# Fitting a nanobody to a bacterial disulfide isomerase

The surface this nanobody covers is a largely hydrophobic stretch of beta strands, bordered by a helix and several loops. It belongs to a disulfide isomerase/thiol-disulfide oxidase from Gammaproteobacteria, and the sequence here may be just one domain of that protein.

Target sequence: MWQKMEKASWILDGKKDAPVVLYVFADPFCPYCKQFWQQARPWVESGKVQLRTLLVGVIKPESPATAAAILAAKDPAKTWHDYEASAGKMKLEVPAFIPRRR

Starting nanobody: QVQLVESGGGLVQAGGSLRLSCAASGRISSIYLEGWFRQAPGKEREFVAVVSSSDGYTDYAHSVKGRFTISRDNAKNTVYLQMNSLKPEDTAVYYCAVTGSGPDAPLGSYWGQGTQVTVSS

Predicted complex (target, then binder):
């Protein structure tokens, strides 16, 4: 059973009070997004940078349902973190198929 | 520095149309995702539309489906947002964004300066 996240436009990664704010535009199957996420860990973990991730679903047929599963999770921030840390191998409860549009 | 340049904003009556354009400089040579986001006063930046650079698939925020269309002109390296049936709640600063990299641009998300769209009742 999954729920959509009703009010958040973006997922926080890091401390809310970190002085540098970066908006990140990502898809769960975007390889560049995973590479960037890894490269950002020292900045985020130091408390200097917060990432505000705007998650979308267009790269693969699985992207919409995967993005929805992350956003509907009990803790989307932790779910996104664990998903990216696993290089996308973490198993998610995926909702009904949501096709990409042309 | 890497620059995206938005244009096409302005004042329009409710029910009207605007077409936003976003031209990327040549400094971003590897683009993976392209999209439009908006931020109204006192609100958080929110997703509007996205297109995959590899195969042209799109997605839209529910609030704009059927009214807005994202498209690309690959020859001009330009992405567009056609906004039809505009409503006062569409009033915001609209930003284009890409996820990509280039020779002098580290991998990341790059944002334009924003263009104001104001929809009057």
């Amino acid at each position: 059973m999954w729920q959509k996240m009703e009010k958040a436009s973006w997922i926080l990664d890091g401390k809310k009070d970190a002085p540098v704010v970066l908006y990140v535009f990502a898809d769960p199957f975007c390889p560049y997004c995973k590479q960037f996420w890894q490269q950002a860990r020292p900045w985020v973990e130091s408390g200097k940078v917060q990432l505000r991730t705007l998650l979308v679903g267009v790269i693969k047929p699985e992207s919409p349902a995967t993005a929805a599963a992350i956003l509907a999770a009990k803790d989307p921030a932790k779910t996104w973190h664990d998903y990216e840390a696993s290089a996308g191998k973490m198993k998610l409860e995926v909702p009904a198929f949501i096709p990409r549009r042309r | 520095q890497v620059q995206l340049v938005e244009s096409g904003g302005g004042l329009v009556q409710a029910g009207g149309s605007l077409r936003l354009s976003c031209a990327a400089s040549g400094r971003i040579s590897s683009i993976y995702l392209e999209g439009w986001f908006r931020q109204a006063p006192g609100k958080e930046r929110e997703f509007v539309a996205v297109v995959s650079s590899s195969d042209g698939y799109t997605d839209y925020a529910h609030s704009v489906k059927g009214r807005f269309t994202i498209s690309r002109d690959n020859a001009k390296n330009t992405v567009y947002l056609q906004m039809n049936s505009l409503k006062p709640e569409d009033t915001a600063v609209y930003y284009c964004a890409v996820t990509g990299s280039g020779p002098d641009a580290p991998l990341g998300s790059y944002w334009g300066q924003g263009t104001q769209v104001t929809v009057s009742s």

Numbering runs sequentially along each chain, without an antibody scheme. All structures and binding effects below are computed, and none has been measured.

In the starting model, binder framework and CDR residues cover target strand residues Y23, V24, F25 and L54. CDR1 and CDR2 reach the target's V56 to I59 loop, while CDR3 lies against the helix carrying target Y32, Q35 and F36. Each variant changes the incumbent, meaning the best nanobody so far.

## 1. G35L

Binder G35 in CDR1 only grazes target F25. Leucine here is disfavored by the calculation. No reliable pose emerges, but one possibility is that there is too little room for a large side chain.

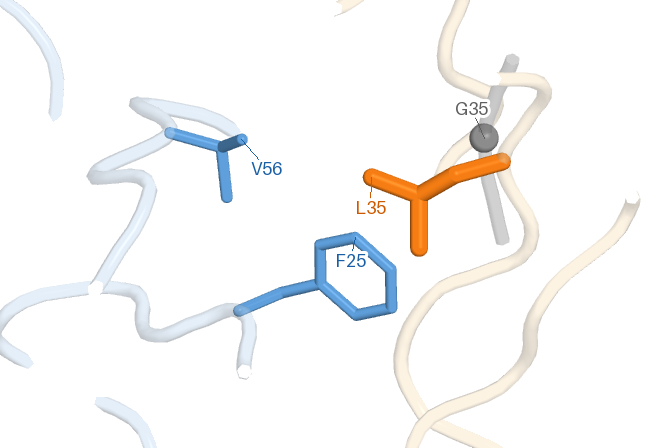
G35L beside target F25 and V56, with old side chains gray, new ones orange and target residues blue in all close-ups. Dashes in these pictures mark polar contacts in a single prediction; the text counts only contacts that most of the models share.

## 2. L33K/G35F

Binder L33 rests against target F25, A26, D27 and I59, and binder G35 lies at the edge of F25. The pair is predicted to diminish binding sharply, and the complex cannot be modelled with confidence. A buried lysine charge or crowding by phenylalanine could each be responsible.

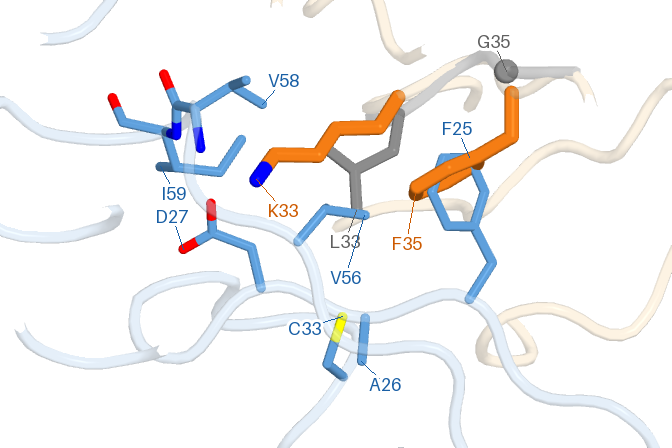
L33K/G35F laid onto the incumbent's pose, near target F25, A26, D27 and I59.

## 3. L33Y

This time binder L33, with its contacts to target F25, A26, D27 and I59, changes alone. The calculation disfavors tyrosine. Its placement is uncertain, though a rigid ring with a polar tip may fit poorly where leucine sits.

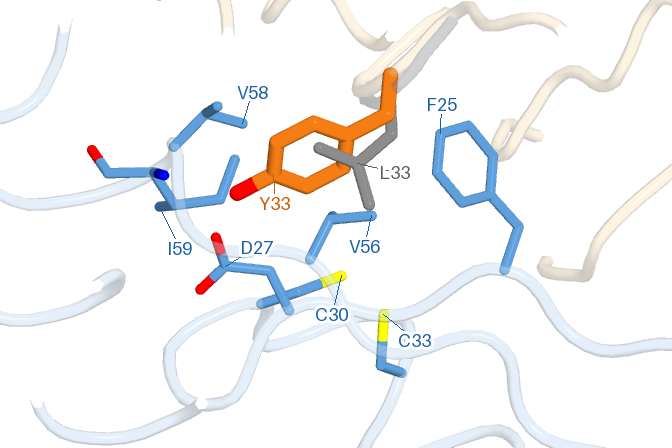
L33Y superimposed on the incumbent's pose, near target F25, D27, C30 and I59.

## 4. D55S/L107E

Binder D55 forms a salt bridge with target R100, and binder L107 leans on target Y32, Q35 and F36. Predicted binding diminishes when both are replaced. With no dependable structure, losing the ion pair and putting a charge against aromatic rings remain equally plausible causes.

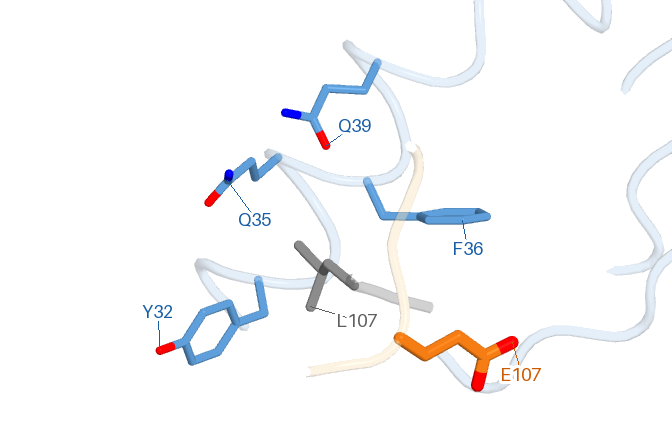
L107E and target helix residues Y32, Q35, F36 and Q39.

## 5. Y32L/L107E

The same change at the helix-facing L107 comes with one at binder Y32, which touches target C30, P31, Y32 and I59. This combination is disfavored and yields no trustworthy pose. The shared glutamate is a natural suspect, but neither variant isolates it.

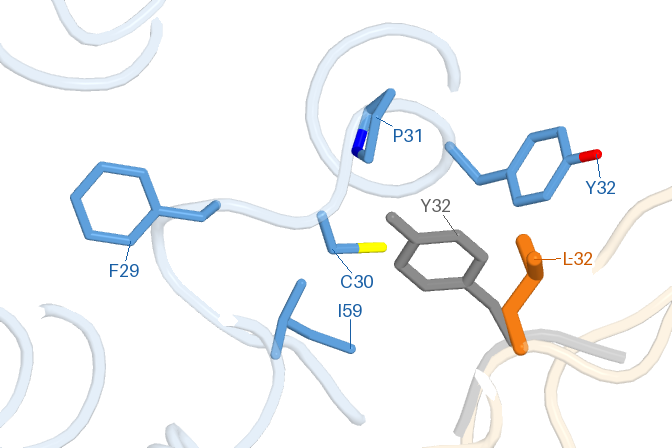
Y32L laid onto the incumbent's pose, beside target C30, P31, Y32 and I59.

## 6. L33Y/E34I

Tyrosine again replaces binder L33 between target F25 and I59, while isoleucine replaces binder E34, which scarcely reaches F25. Together they are predicted to diminish binding, leaving the starting design as incumbent. The geometry is unresolved, and removing the neighboring charge does not appear to rescue the tyrosine.

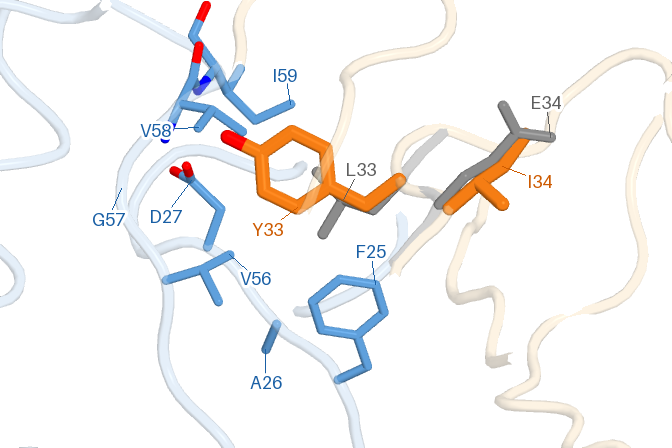
L33Y/E34I overlaid on the incumbent's pose, with target F25 to D27 and V56 to I59.

## 7. Y57R/S109N

Binder Y57 lies against the target's terminal R100, R101 and R102. Binder S109 touches target V24 and hydrogen bonds to the backbone of F25. The calculation favors this variant, and both changes carry forward.

R57 now contacts target V58 and hydrogen bonds to its backbone. N109 keeps serine's interactions and adds packing against F25. Elsewhere, binder W111 loses target L54, and binder K65 comes near the like-charged target R102. A firmer hold on the loop, the strand or both may outweigh those costs, but the credit cannot be divided.

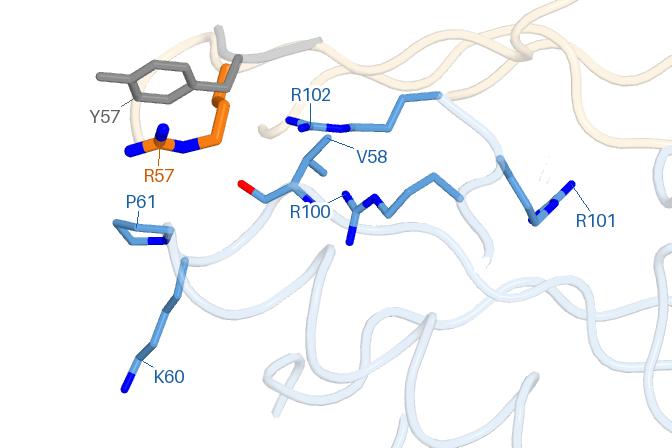
Y57R with target V58, K60, P61 and R100 to R102.

## 8. V50Q

In the incumbent, binder V50 nestles against target V56 and V58. Glutamine is strongly disfavored. There is no convincing pose to inspect, but a longer, polar side chain between two valines would probably shed water without finding hydrogen bond partners.

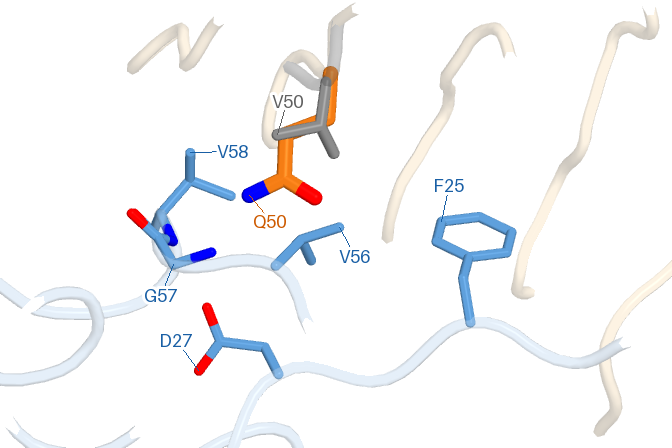
V50Q placed on the incumbent's pose, near target F25, V56 and V58.

## 9. L33I

Binder L33 now touches target F25, C30 and I59. Its isomer isoleucine is predicted to boost binding and joins the incumbent.

I33 retains those partners and adds target V58. Binder D59 also gains packing and a hydrogen bond with the backbone of target G57, and binder T99 settles against F25. Since size and hydrophobicity hardly differ, the likely explanation is shape: branching closer to the backbone seems to suit this space.

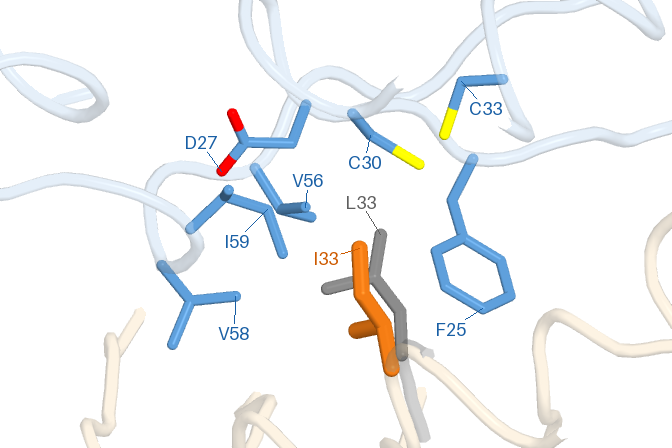
L33I among target F25, C30, V58 and I59.

## 10. S52I

Binder S52 is a small CDR2 residue touching target V58. Switching to isoleucine diminishes predicted binding.

I52 reaches both V58 and I59, and binder R57 gains a hydrogen bond to the I59 backbone. However, binder I33 and R57 lose their packing on target V58, and R57 also loses target K60. The larger side chain may be making its contacts at its neighbors' expense.

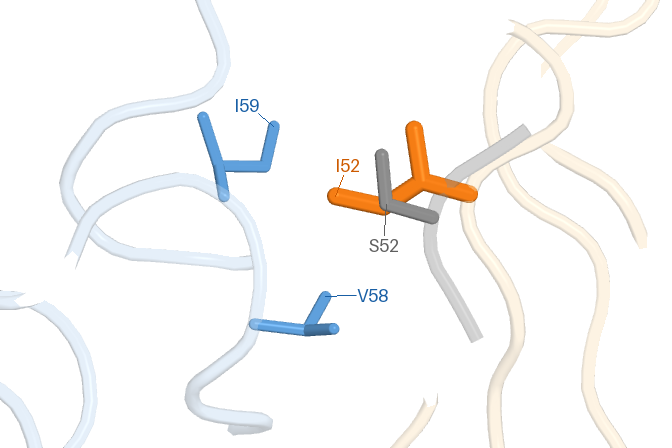
S52I beside target V58 and I59.

## 11. V98F

Binder V98 in CDR3 makes only glancing contact with target F25. The calculation is essentially indifferent to phenylalanine, so valine stays. F98 is just as marginal to the interface, suggesting that its added bulk covers little of the target.

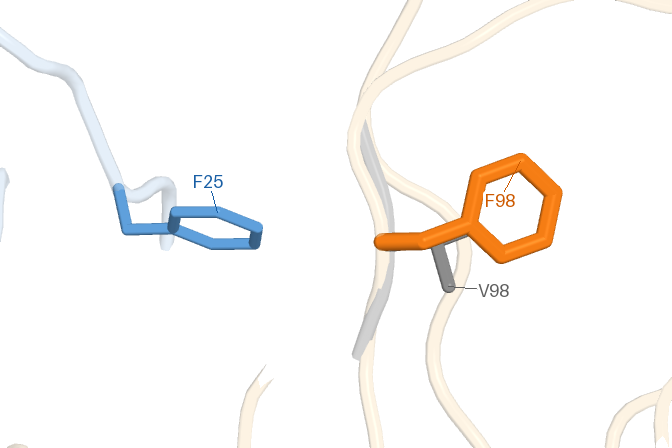
V98F and target F25.

## 12. D59E

Binder D59 touches target G57, hydrogen bonds to its backbone and forms salt bridges with target R100 and R101. Lengthening it to glutamate leaves predicted binding about level, and the change is not kept.

E59 preserves the G57 interactions and the R100 bridge, while the R101 bridge and binder T99's contact with F25 disappear. Either acid seems able to do the main job.

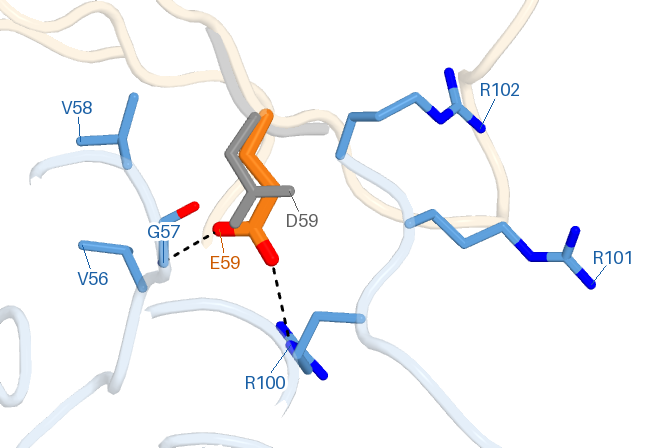
D59E with target V56 to V58 and R100 to R102.

## 13. S52T

Threonine adds one methyl group to binder S52, next to target V58. The prediction hardly moves, and serine remains.

T52 still touches V58, although binder R57 loses target K60 and binder T99 loses F25. Set beside the isoleucine result, this suggests that the site accepts a small polar residue more readily than a larger hydrophobic one.

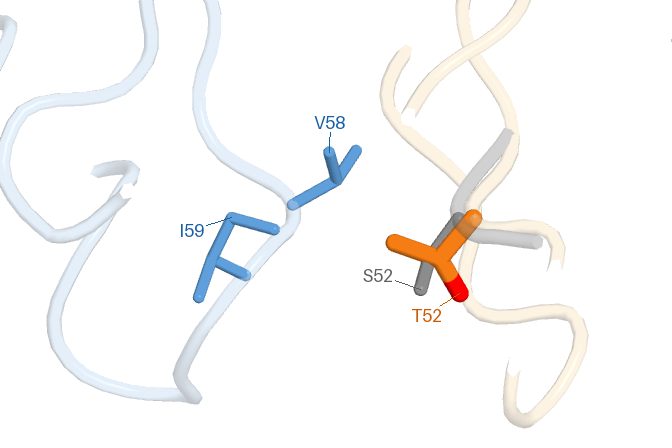
S52T next to target V58 and I59.

## 14. A97L

The methyl group of binder A97 sits against target F25. Leucine is heavily disfavored by the calculation, and the nanobody can no longer be placed reliably. Alanine probably fills the available space already, so three more carbons could push the surfaces apart.

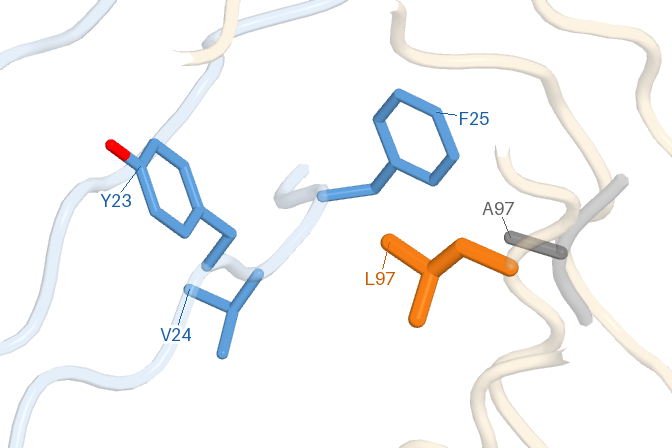
A97L facing target Y23, V24 and F25.

## 15. D59S/A97L

Leucine again replaces binder A97 over target F25, and serine replaces binder D59, the partner of target G57, R100 and R101. Predicted binding falls steeply, with no credible pose. A97L does comparable damage alone, so little can be learned about the serine.

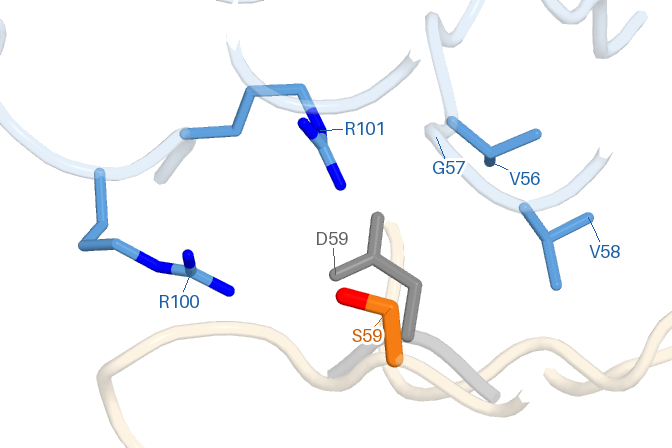
D59S laid onto the incumbent's pose, near target G57, R100 and R101.

## 16. S52F/D59R

Binder S52 touches target V58, while binder D59 engages target G57, R100 and R101. The calculation strongly disfavors this pair and leaves the binding geometry uncertain. Phenylalanine may crowd the loop, and arginine may be repelled by the target's arginines, but their effects cannot be separated.

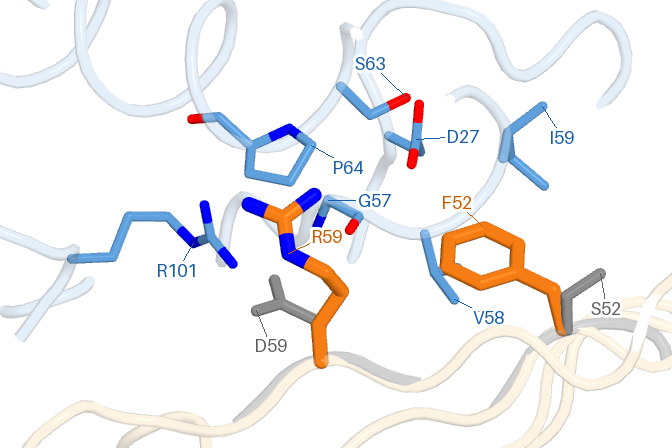
S52F/D59R overlaid on the incumbent's pose, with target G57, V58, I59 and R101.

## 17. G108Y/N109H

Binder G108 brushes target F36. Binder N109 contacts target V24 and F25 and hydrogen bonds to the F25 backbone. Replacing both is predicted to diminish binding greatly.

Y108 finds no consistent partner, whereas H109 keeps asparagine's interactions and adds F36. Binder D59 loses packing on target G57, and binder L107 loses target Q35. These modest shifts do not explain so large a drop; the loss of glycine's flexibility in CDR3 is one possible cause.

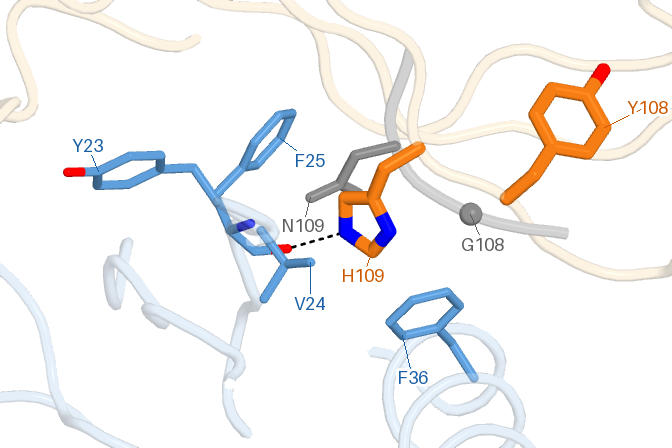
G108Y/N109H near target Y23, V24, F25 and F36.

## 18. I33L/T58A

Binder I33 contacts target F25, C30, V58 and I59, while binder T58 only skims V58. The variant is disfavored, so the incumbent stands.

L33 keeps just F25 and I59, and A58 stays peripheral. Binder R57, D59 and T99 lose packing on target K60, G57 and F25, respectively. This largely mirrors variant 9 and points to the return of leucine, though T58A may contribute.

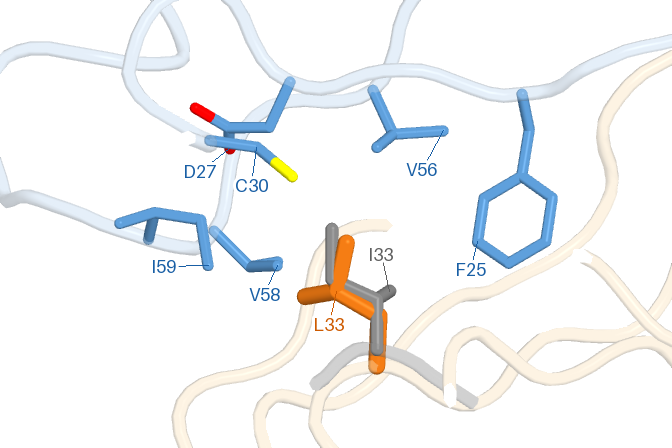
I33L among target F25, C30, V58 and I59.

## 19. T99L

Binder T99 in CDR3 rests on target F25. Leucine is predicted to boost binding, and this variant becomes the incumbent.

L99 touches the same residue, while binder W111 loses its own F25 contact, so the contacts alone do not explain the gain. A fully nonpolar side chain may simply suit the aromatic surface better than threonine does.

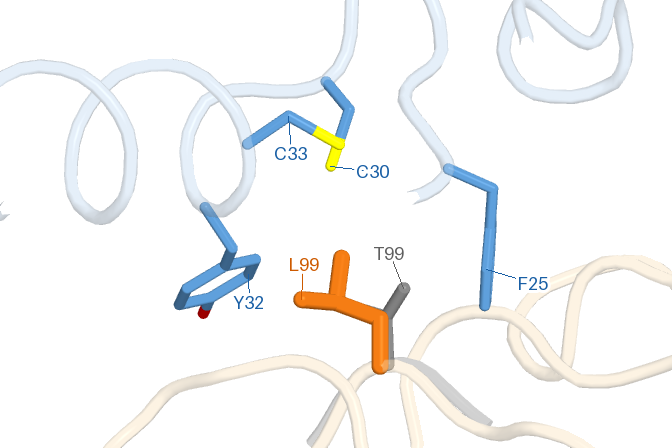
T99L with target F25, C30, Y32 and C33.

## What this target wants from a binder

The best design overall carries L33I/Y57R/T99L/S109N. The calculation favors it by a wide margin over the start, although confidence in its modelled interface is only moderate.

Final nanobody: QVQLVESGGGLVQAGGSLRLSCAASGRISSIYIEGWFRQAPGKEREFVAVVSSSDGRTDYAHSVKGRFTISRDNAKNTVYLQMNSLKPEDTAVYYCAVLGSGPDAPLGNYWGQGTQVTVSS

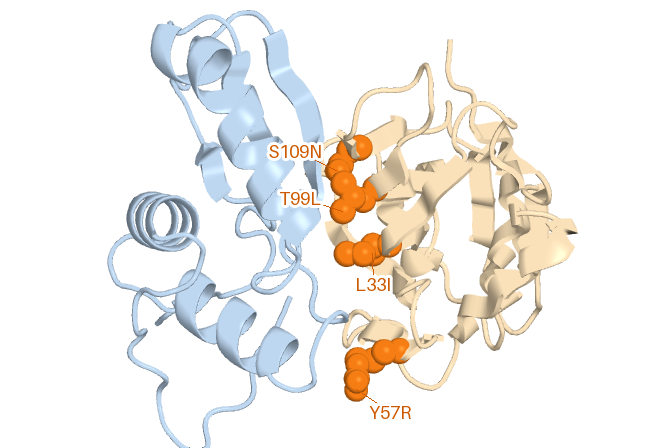
The final complex, with the target pale blue, the binder pale orange and side chains that differ from the start as orange spheres.

The predictions favor a closely fitted hydrophobic surface around target F25, built from binder I33, F37, A97 and L99. Isoleucine is preferred to leucine or tyrosine at 33, and leucine to threonine at 99. Yet leucine is disfavored in place of G35 or A97, so those positions appear to need small residues.

Along the target's V56 to I59 loop, the favored binder has valine at 50, serine or threonine at 52, and an acid at 59 that hydrogen bonds to the G57 backbone. Binder R57 and N109, favored as a pair, bond to the backbones of target V58 and F25. Binder L107 covers the helix, and binder Y32 meets target Y32. Framework residues F37, E44, R45, F47 and W111 also make contacts, but their preferences are untested.

The predictions argue against glutamine at binder position 50 and extra bulk at 35, 52 or 97. More tentatively, because the evidence comes from paired changes, they discourage charge at 33 or 107, a positive residue at 59, and rings at both 108 and 109. Overall, they favor nonpolar side chains sized to the space around target F25, bordered by polar ones that can reach the target's backbone.